# A three-helix minibinder against a Pseudomonas SGNH/GDSL hydrolase

## The site and the starting design

A tryptophan on a target helix is the most distinctive feature of this site: a broad aromatic side chain, with an acidic residue next to it and a hydrophobic, tyrosine-rich patch nearby. The target is an SGNH/GDSL hydrolase family protein from Pseudomonas, and the sequence used may be one domain of it. The binder is a 63-residue minibinder with three helices. Structures and outcomes alike are computed: designs were ranked on how well their interfaces were predicted to form, not on any affinity measured in a laboratory.

Target sequence: MKIIIIALSLTLSFGAQAAQKTWIVIGDSIMSSVPQGQVKDHVLHLIAAERNVIFKNISSPGTALGATNSTGFNKAATNEIMATLGGMFSAYDGIIVQAGTNDYGRGIPWENMVVSMYRILNHARAMNKKVLVLDPIWRAGEDIPNSIGLTLNTYRYLQFLVCTYYYPDICKFAHRSNTVMGTAAGAAMYDSNEVAVGGQLHPNAMGHRKLADWIEKEAAAVGYF

Starting binder sequence: MSPWEEQAERLAARLEDAGDFDGPEDREPVELLALAVEYAKRGELPKDRDEIIAFLRERRRER

Backbone model:
Amino acid sequence: MKIIIIALSLTLSFGAQAAQKTWIVIGDSIMSSVPQGQVKDHVLHLIAAERNVIFKNISSPGTALGATNSTGFNKAATNEIMATLGGMFSAYDGIIVQAGTNDYGRGIPWENMVVSMYRILNHARAMNKKVLVLDPIWRAGEDIPNSIGLTLNTYRYLQFLVCTYYYPDICKFAHRSNTVMGTAAGAAMYDSNEVAVGGQLHPNAMGHRKLADWIEKEAAAVGYF
Amino acid sequence: MSPWEEQAERLAARLEDAGDFDGPEDREPVELLALAVEYAKRGELPKDRDEIIAFLRERRRER
Repeated sequence: MKIIIIALSLTLSFGAQAAQKTWIVIGDSIMSSVPQGQVKDHVLHLIAAERNVIFKNISSPGTALGATNSTGFNKAATNEIMATLGGMFSAYDGIIVQAGTNDYGRGIPWENMVVSMYRILNHARAMNKKVLVLDPIWRAGEDIPNSIGLTLNTYRYLQFLVCTYYYPDICKFAHRSNTVMGTAAGAAMYDSNEVAVGGQLHPNAMGHRKLADWIEKEAAAVGYF
Repeated sequence: MSPWEEQAERLAARLEDAGDFDGPEDREPVELLALAVEYAKRGELPKDRDEIIAFLRERRRER
């Protein structure tokens, strides 16, 4: 009797391990680029090696959420993203949104980015899926007003407000204050050619490690993965 | 109507047309977003994110 009770308790403890998760990644070159061509150093590879999660990375270079069309490096009109999500039906548990840097850099109207955020979040809510929105990390020149007079911080504030205020039930906002990559303190963790000219935009291998640490902590805090 | 109120109304209309807005009867969310842009252009948004929503709500009430 005693031995059976102890064995049952251990079995129940081990049986509570989380099932493997599948997460879609909507992002730009920060999520799509492989640092120095080394997949082992990529942020999503690092997370998947350490957490019970598989990523479907549909990120592409130049993605701006508010872009109304796609061109070579400037992809992800929201219609293309929504068509991809629709084709997956329920075959995923959540979505990471890593965007806004190119909305800023390309001078995309802020209203366009907001509408795209609503479309993604409403789809996730309708499908009973979770969302992790990554605060846009630091980039060189982020405080210079773009062609429509906005800085990167304006695009950050809008993503924060939409996620936190409108979609608190399904949306976790990963604050840049929780990573060195969120400020100029992380400036050395970018592509060496960019560091050399003060044009930091794309994380290097160490930057990818810092992003992985950050994303893992933010996701774990709310039971995502 | 003020410029940010006009932006908020246009945003609400776009969200309703897309089928992505859960209720047009409460305009606060679209108005806070438009106010955030207005005060960001002025350099007047609080640096602390925990203060931004309360700041915007207060400014919305003053209008």

The tryptophan is target W110. In the starting model, binder Q7, L11, A34 and V37 packed against it, and Q7 also hydrogen-bonded to target E111. Binder L33 sat among target L158, L161 and V162. On helix 3, binder R49 formed a salt bridge with target D135 and packed on F160 and F173, although target R176, also positively charged, lay close by. At the first loop, binder D20 paired with target R119. This design was the first incumbent, and each trial below was compared with the incumbent of its time.

## Trial 1: R14L, K41R, L45P

The combination of R14L and K41R on helices 1 and 2 with L45P in the second loop was strongly disfavored by the calculation, so the incumbent stayed. Binder R14 had hydrogen-bonded to target N112; L14 kept the packing on V115 and added E111, but lost that bond. R41 still packed on L150, and P45 on Y157. Elsewhere, R49 lost its salt bridge with D135 and its hydrogen bond to H175. These lost polar contacts may explain the result, though no single substitution can be blamed.

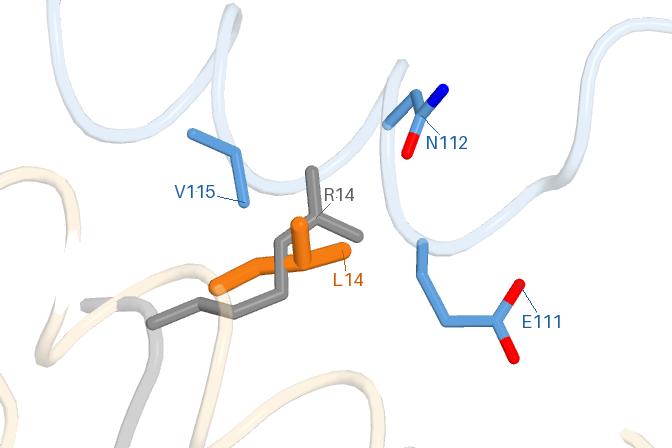
Close-up of R14L, with the old side chain in gray, the new one in orange and target residues E111, N112 and V115 in blue. Dashes in these pictures mark polar contacts in a single prediction; the discussion ignores those that don't recur across predictions.

## Trial 2: L15K, L32V, A34E

L15K, L32V and A34E, spread over helices 1 and 2, were together disfavored by a large margin, and the incumbent was retained. Binder L15 had packed on target V115 and Y118, L32 on Y165, and A34 on W110. The variant could not be placed reliably on the target, so its new contacts cannot be read. One plausible reason is that two charged side chains replaced hydrophobic ones at packed positions.

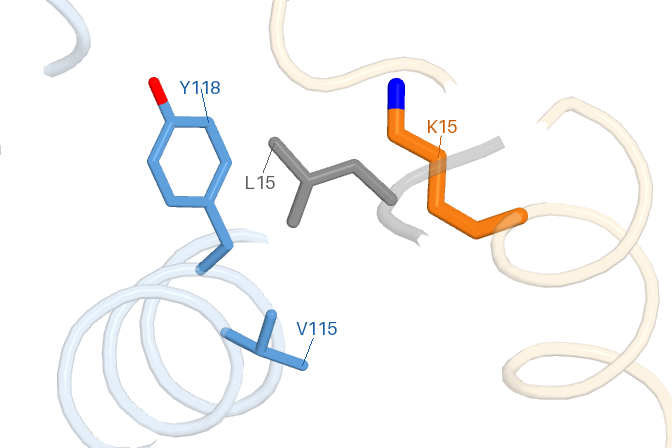
Close-up of L15K near target residues V115 and Y118, with the variant laid onto the earlier design's pose.

## Trial 3: Q7F, V30I, A40L

The calculation heavily disfavored the set of Q7F, V30I and A40L, and the incumbent was unchanged. Binder Q7 had packed on W110 and hydrogen-bonded to E111, while A40 lay against T154; V30 had no steady contact with the target. No trustworthy placement emerged for the variant. All three new side chains were larger and hydrophobic, so crowding is possible, but the contacts cannot confirm it.

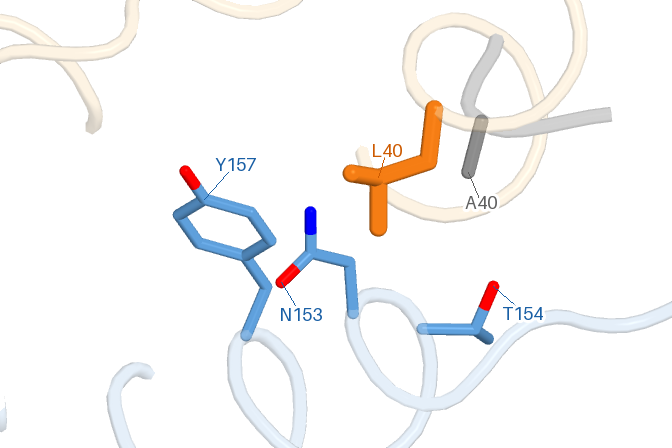
Close-up of A40L, with target residues N153, T154 and Y157.

## Trial 4: R14F, A40S

Substituting R14F on helix 1 and A40S on helix 2 was disfavored by the calculation, and the incumbent remained in place. F14 packed on target E111 and V115 but gave up the hydrogen bond R14 had made to N112. S40 kept its packing on T154 and gained a hydrogen bond to it. Nearby, binder R10 formed a salt bridge with E111, while Q7 lost its hydrogen bond there. Phenylalanine's side chain cannot hydrogen-bond as arginine's can, which may have contributed.

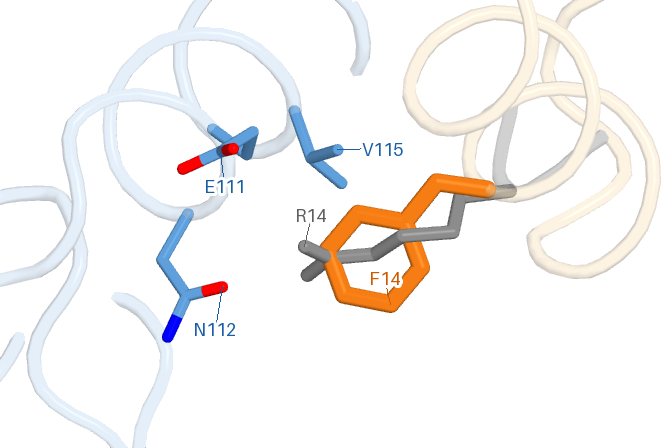
Close-up of R14F, with target residues E111, N112 and V115.

## Trial 5: Q7F, E28K, V37I

Q7F returned, now with E28K and V37I on helix 2; this trio was strongly disfavored, leaving the incumbent as it was. Q7 had served W110 and E111, binder E28 had hydrogen-bonded to target Y165, and V37 had packed on W110 and L158. Again the variant had no dependable position on the target. E28K reversed a charge, V37I added bulk and Q7F removed a polar group, and the trial does not separate their effects.

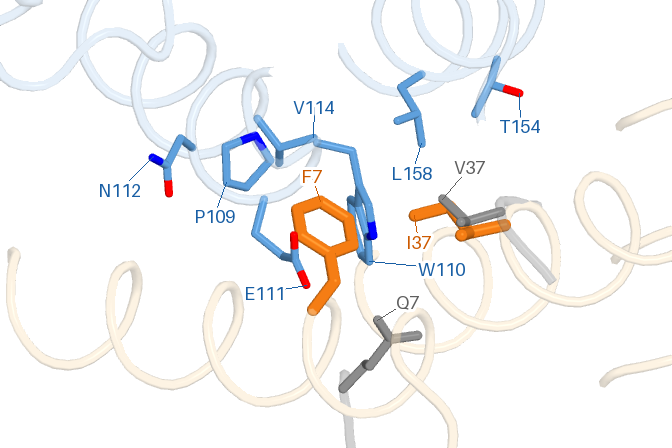
Close-up of V37I and Q7F laid onto the earlier design's pose, with target residues P109, W110, E111, N112, V114, T154 and L158.

## Trial 6: D20N, F21I, L33V

With D20N and F21I in the first loop and L33V on helix 2, the design was disfavored by a wide margin and was not carried forward. Binder D20 had held target R119 through a salt bridge and N122 through its own backbone; F21 only grazed Y118 and N122. L33 had filled the patch of L158, L161 and V162. The binding pose could not be resolved with confidence. Asparagine has no charge to offer R119, and valine is smaller than leucine, so either change may have cost something.

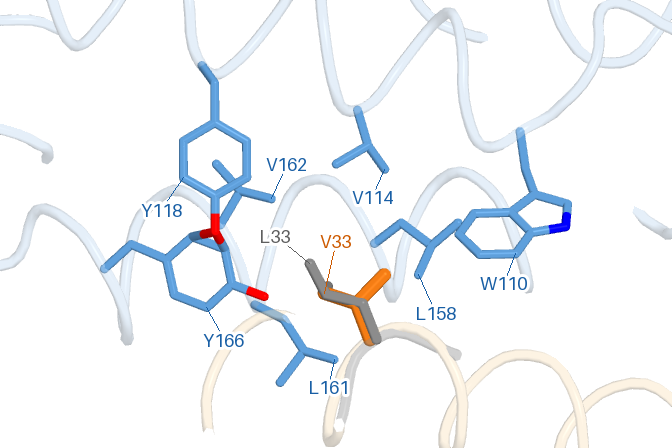
Close-up of L33V, with target residues W110, V114, Y118, L158, L161, V162 and Y166.

## Trial 7: L15F, L33K, L45I

Disfavor was again severe for L15F, L33K and L45I taken together, and the incumbent held. Binder L15 had packed on V115 and Y118, L33 on L158, L161 and V162, and L45 on Y157. The variant's pose was too uncertain to interpret. The likeliest contributor is L33K, since a charged amine is poorly matched to a hydrophobic patch, but the other two substitutions were not tested apart from it.

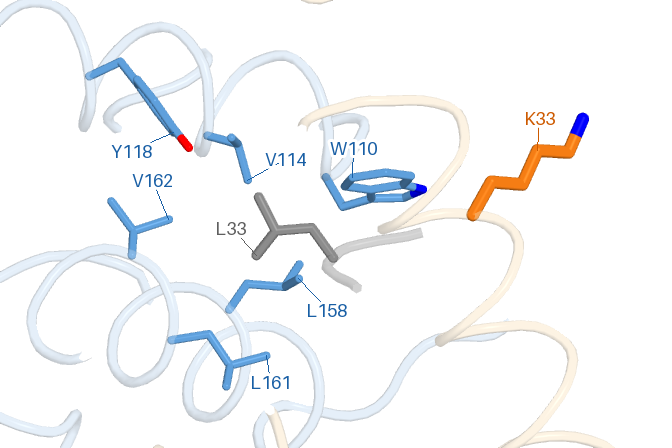
Close-up of L33K laid onto the earlier design's pose, with target residues W110, V114, Y118, L158, L161 and V162.

## Trial 8: D20L, E25R, R49Y

The set of D20L, E25R and R49Y was favored by the calculation and became the new incumbent. Y49 exchanged the salt bridge with D135 for a hydrogen bond and packed on D135, Y157, F160, F173 and H175. L20 gave up the salt bridge with R119 but packed on Y118, R119 and N122, while R25 had no steady contact. Tyrosine's aromatic ring probably suited the aromatic surroundings of position 49, and removing the arginine also removed a like charge near R176. The gain still belongs to the set.

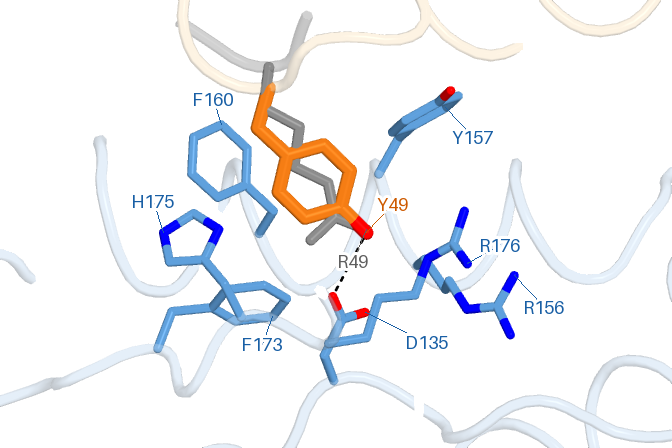
Close-up of R49Y, with target residues D135, R156, Y157, F160, F173, H175 and R176.

## Trial 9: R14L, R27A, Y49A

R14L, R27A and Y49A, introduced into the new incumbent, were strongly disfavored and set aside. A49 packed only on F160, losing the hydrogen bond to D135 and the contacts with Y157, F173 and H175. L14 kept E111 but lost V115 and N112; position 27 made no steady contact before or after. The small alanine side chain probably left much of the surface around position 49 uncovered, although R14L may also have mattered.

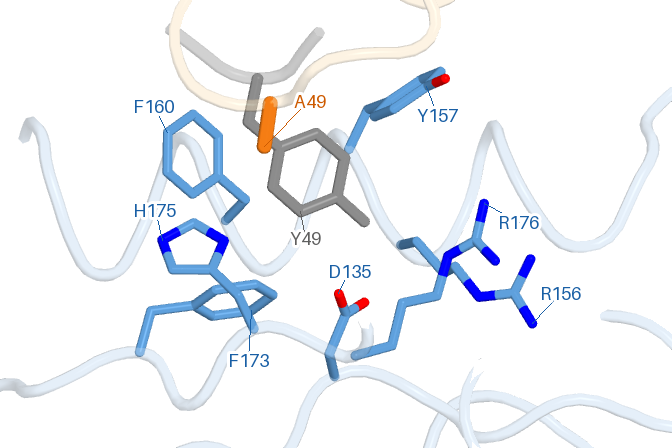
Close-up of Y49A, with target residues D135, R156, Y157, F160, F173, H175 and R176.

## Trial 10: R14L, L45M, R59K

This time R14L came with L45M and R59K, a combination the calculation favored, and it replaced the incumbent. L14 packed on E111 without the former contacts to V115 and N112. M45 stayed against Y157, and K59, like R59, had no steady contact. Binder V37 gained packing on T154 and A40 on Y157, while I53 lost L161. These small shifts do not clearly explain the improvement, nor do they show which substitution brought it.

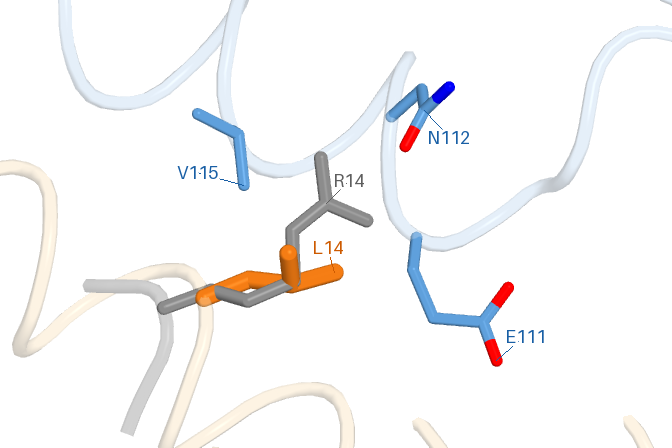
Close-up of R14L, with target residues E111, N112 and V115.

## Trial 11: V37A, P46E, Y49L

V37A, P46E and Y49L met with strong disfavor, and the incumbent was kept. A37 still touched W110 but lost T154 and L158. L49 packed on F160, T164 and Y165, giving up D135, F173 and H175, while position 46 stayed at the margin of Y157. Leucine has neither the hydroxyl nor the aromatic ring of tyrosine, which may account for part of the loss; the shortened side chain at 37 may account for more.

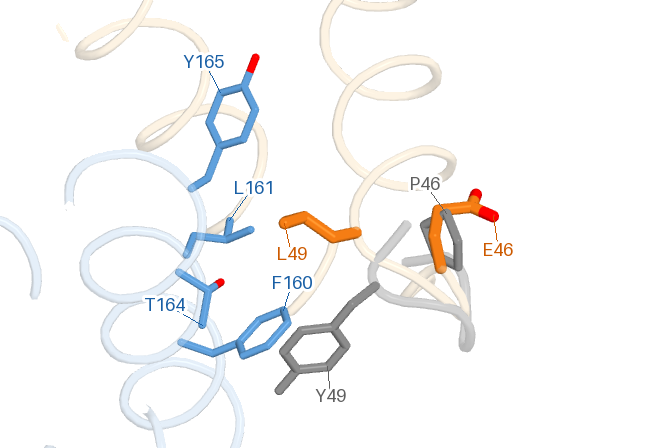
Close-up of Y49L and P46E, with the old binder laid onto the new pose and target residues F160, L161, T164 and Y165.

## Trial 12: A18D, E28I, L33T

The trio of A18D, E28I and L33T was disfavored by a large margin and did not advance. Binder A18 had only brushed R119 and E28 only brushed Y166, but L33 had packed on L158, L161, V162 and Y166. The variant's placement was not reliable. L33T put a smaller, more polar side chain in the hydrophobic patch, a plausible but unisolated cause.

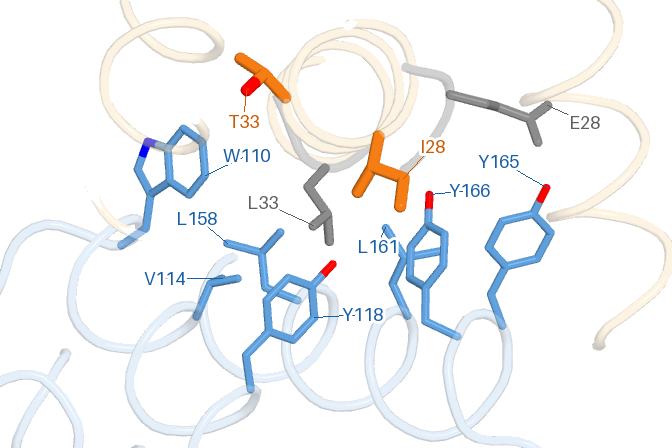
Close-up of L33T and E28I, with target residues W110, V114, Y118, L158, L161, Y165 and Y166.

## Trial 13: L14Q, E28D, K41S

L14Q, E28D and K41S were together disfavored by the calculation, and the incumbent was unaltered. Q14 made only marginal contact with E111, N112 and V115, and S41 likewise with L150, where K41 had packed. D28 gained hydrogen bonds to Y166 through both its side chain and its backbone, yet the set still lost ground. Serine's short side chain probably reached L150 less well than lysine's.

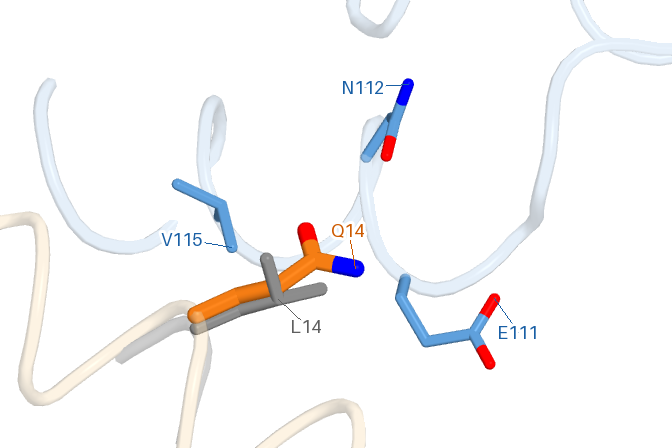
Close-up of L14Q, with target residues E111, N112 and V115.

## Trial 14: K41E, M45V, I53V

Changing K41E, M45V and I53V produced a design that was disfavored, so nothing was carried forward. E41 still packed on L150, V45 on Y157 and V53 on Y165. The contact pattern therefore does not explain the result. Two of the new side chains were smaller, which may have thinned the packing.

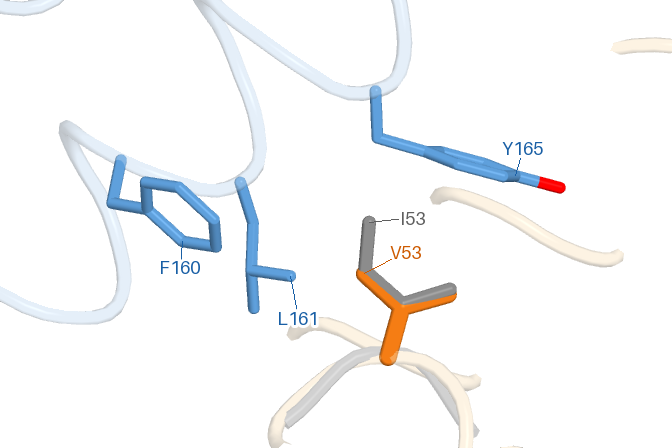
Close-up of I53V, with target residues F160, L161 and Y165.

## Trial 15: L11M, P29L

L11M on helix 1 and P29L at the start of helix 2 were favored as a pair, giving a new incumbent. M11 kept the same partners, W110, E111 and V114. L29 extended P29's single contact with Y166 to Y118, L161 and Y165. Binder R25 now packed on Y166 and D26 hydrogen-bonded to Y118 and Y166, although L20 lost R119 and N122. The wider hydrophobic contact at 29 is the likeliest source of the gain, but L11M was not separated from it.

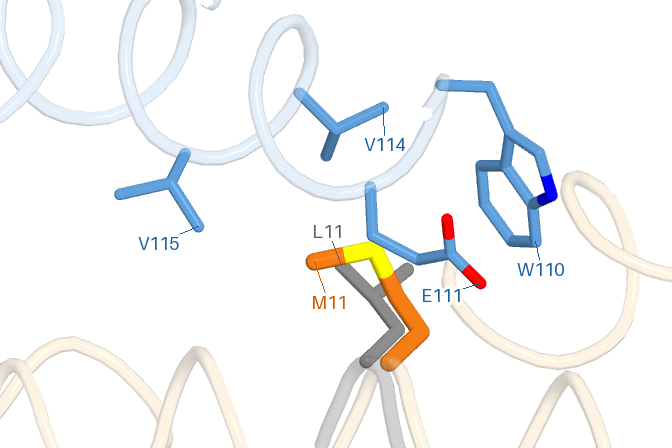
Close-up of L11M, with target residues W110, E111, V114 and V115.

## Trial 16: R10A, L14Y, L29G

The calculation disfavored R10A, L14Y and L29G in combination, and the incumbent stood. A10 lost R10's salt bridge with E111. Y14 gained packing on V115 and a hydrogen bond to N112, but G29 was left with only slight contact to Y165 and Y166. D26 now reached Y166 through its backbone, no longer through its side chain. Glycine has no side chain to cover the tyrosines, which probably contributed, as may the lost charge pair.

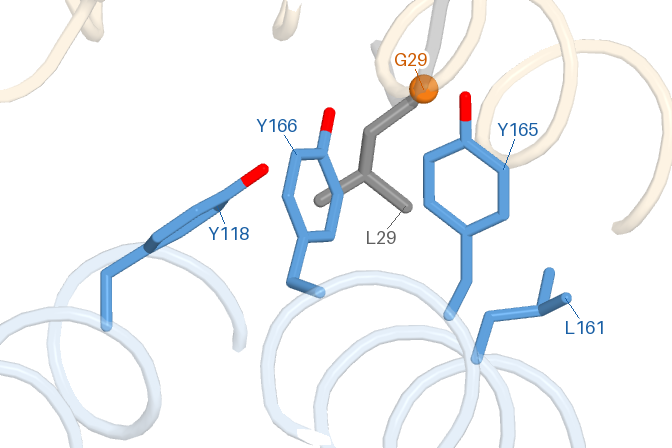
Close-up of L29G, with target residues Y118, L161, Y165 and Y166.

## Trial 17: R10H, A34R, L56Q

R10H, A34R and L56Q drew strong disfavor as a group, and the incumbent was retained. Binder R10 had bridged to E111, A34 had lightly touched W110, and L56 had packed on L161. No pose could be assigned with confidence. Placing a polar glutamine against a leucine may have hurt, as may a bulky charged residue at 34, but neither was tested alone.

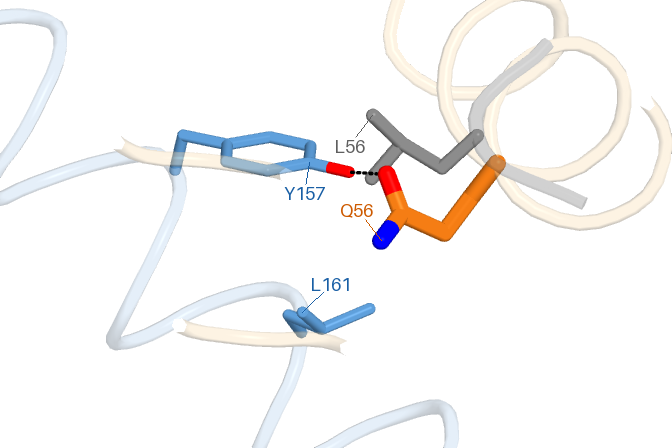
Close-up of L56Q, with target residues Y157 and L161.

## Trial 18: L33N, I52F

L33N and I52F, on helices 2 and 3, were disfavored by a large margin, and the incumbent stayed. N33 held W110 and L158 but lost V114, L161 and V162. F52 kept Y157 and F160 and added L161, which did not rescue the design. A polar amide was probably a poor substitute for leucine in this hydrophobic patch, though I52F could also have contributed.

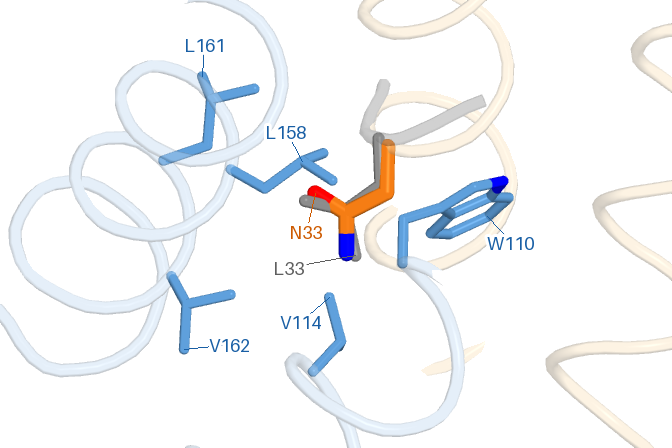
Close-up of L33N, with target residues W110, V114, L158, L161 and V162.

## The final design

The best design overall was the incumbent set in trial 15, carrying D20L, E25R, R49Y, R14L, L45M, R59K, L11M and P29L. It was strongly favored over the starting design, and its modelled interface was confident.

Final binder sequence: MSPWEEQAERMAALLEDAGLFDGPRDRELVELLALAVEYAKRGEMPKDYDEIIAFLREKRRER

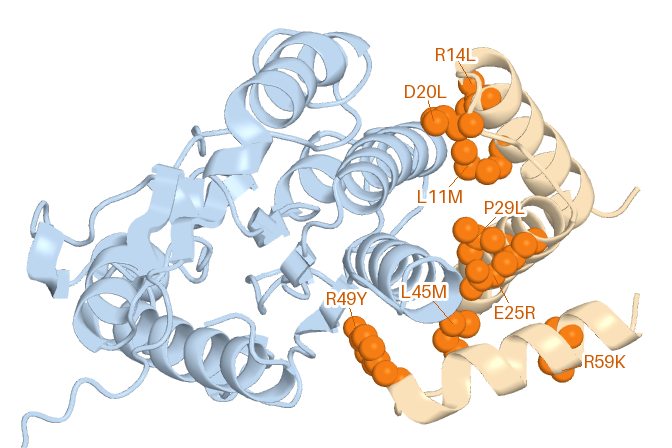
The whole final complex, with the target in pale blue, the binder in pale orange and the side chains that differ from the start as orange spheres.

## What this target wants from a binder

The predictions favored a hydrophobic core centered on binder L33, set against target W110, V114, L158, L161 and V162. Valine, lysine, threonine and asparagine at 33 all appeared in strongly disfavored sets, so leucine is the safest choice. V37 supported this core beside W110, T154 and L158; sets with isoleucine or alanine there fared badly.

Position 49 favored tyrosine, which could hydrogen-bond to D135 while packing on F160, F173 and H175. Alanine and leucine there each came with large losses. At 29, leucine covered target Y118, L161, Y165 and Y166, and the set that replaced it with glycine lost ground.

Around W110 and E111, the predictions favored Q7, M11 and R10, with R10 paired to the acidic E111. Phenylalanine at 7 failed in two different sets. Position 14 is less settled: leucine appeared in both favored and disfavored sets, while phenylalanine, glutamine and tyrosine appeared only in disfavored ones. Methionine at 45 was favored within its set, whereas proline, isoleucine and valine were not. Lysine at 41 outlasted arginine, serine and glutamate.

The patterns to avoid are charged or polar side chains in the hydrophobic patch, undersized ones at 29 and 49, and charge or bulk at 34. Because substitutions were always tried in groups, these remain computed preferences, not isolated effects.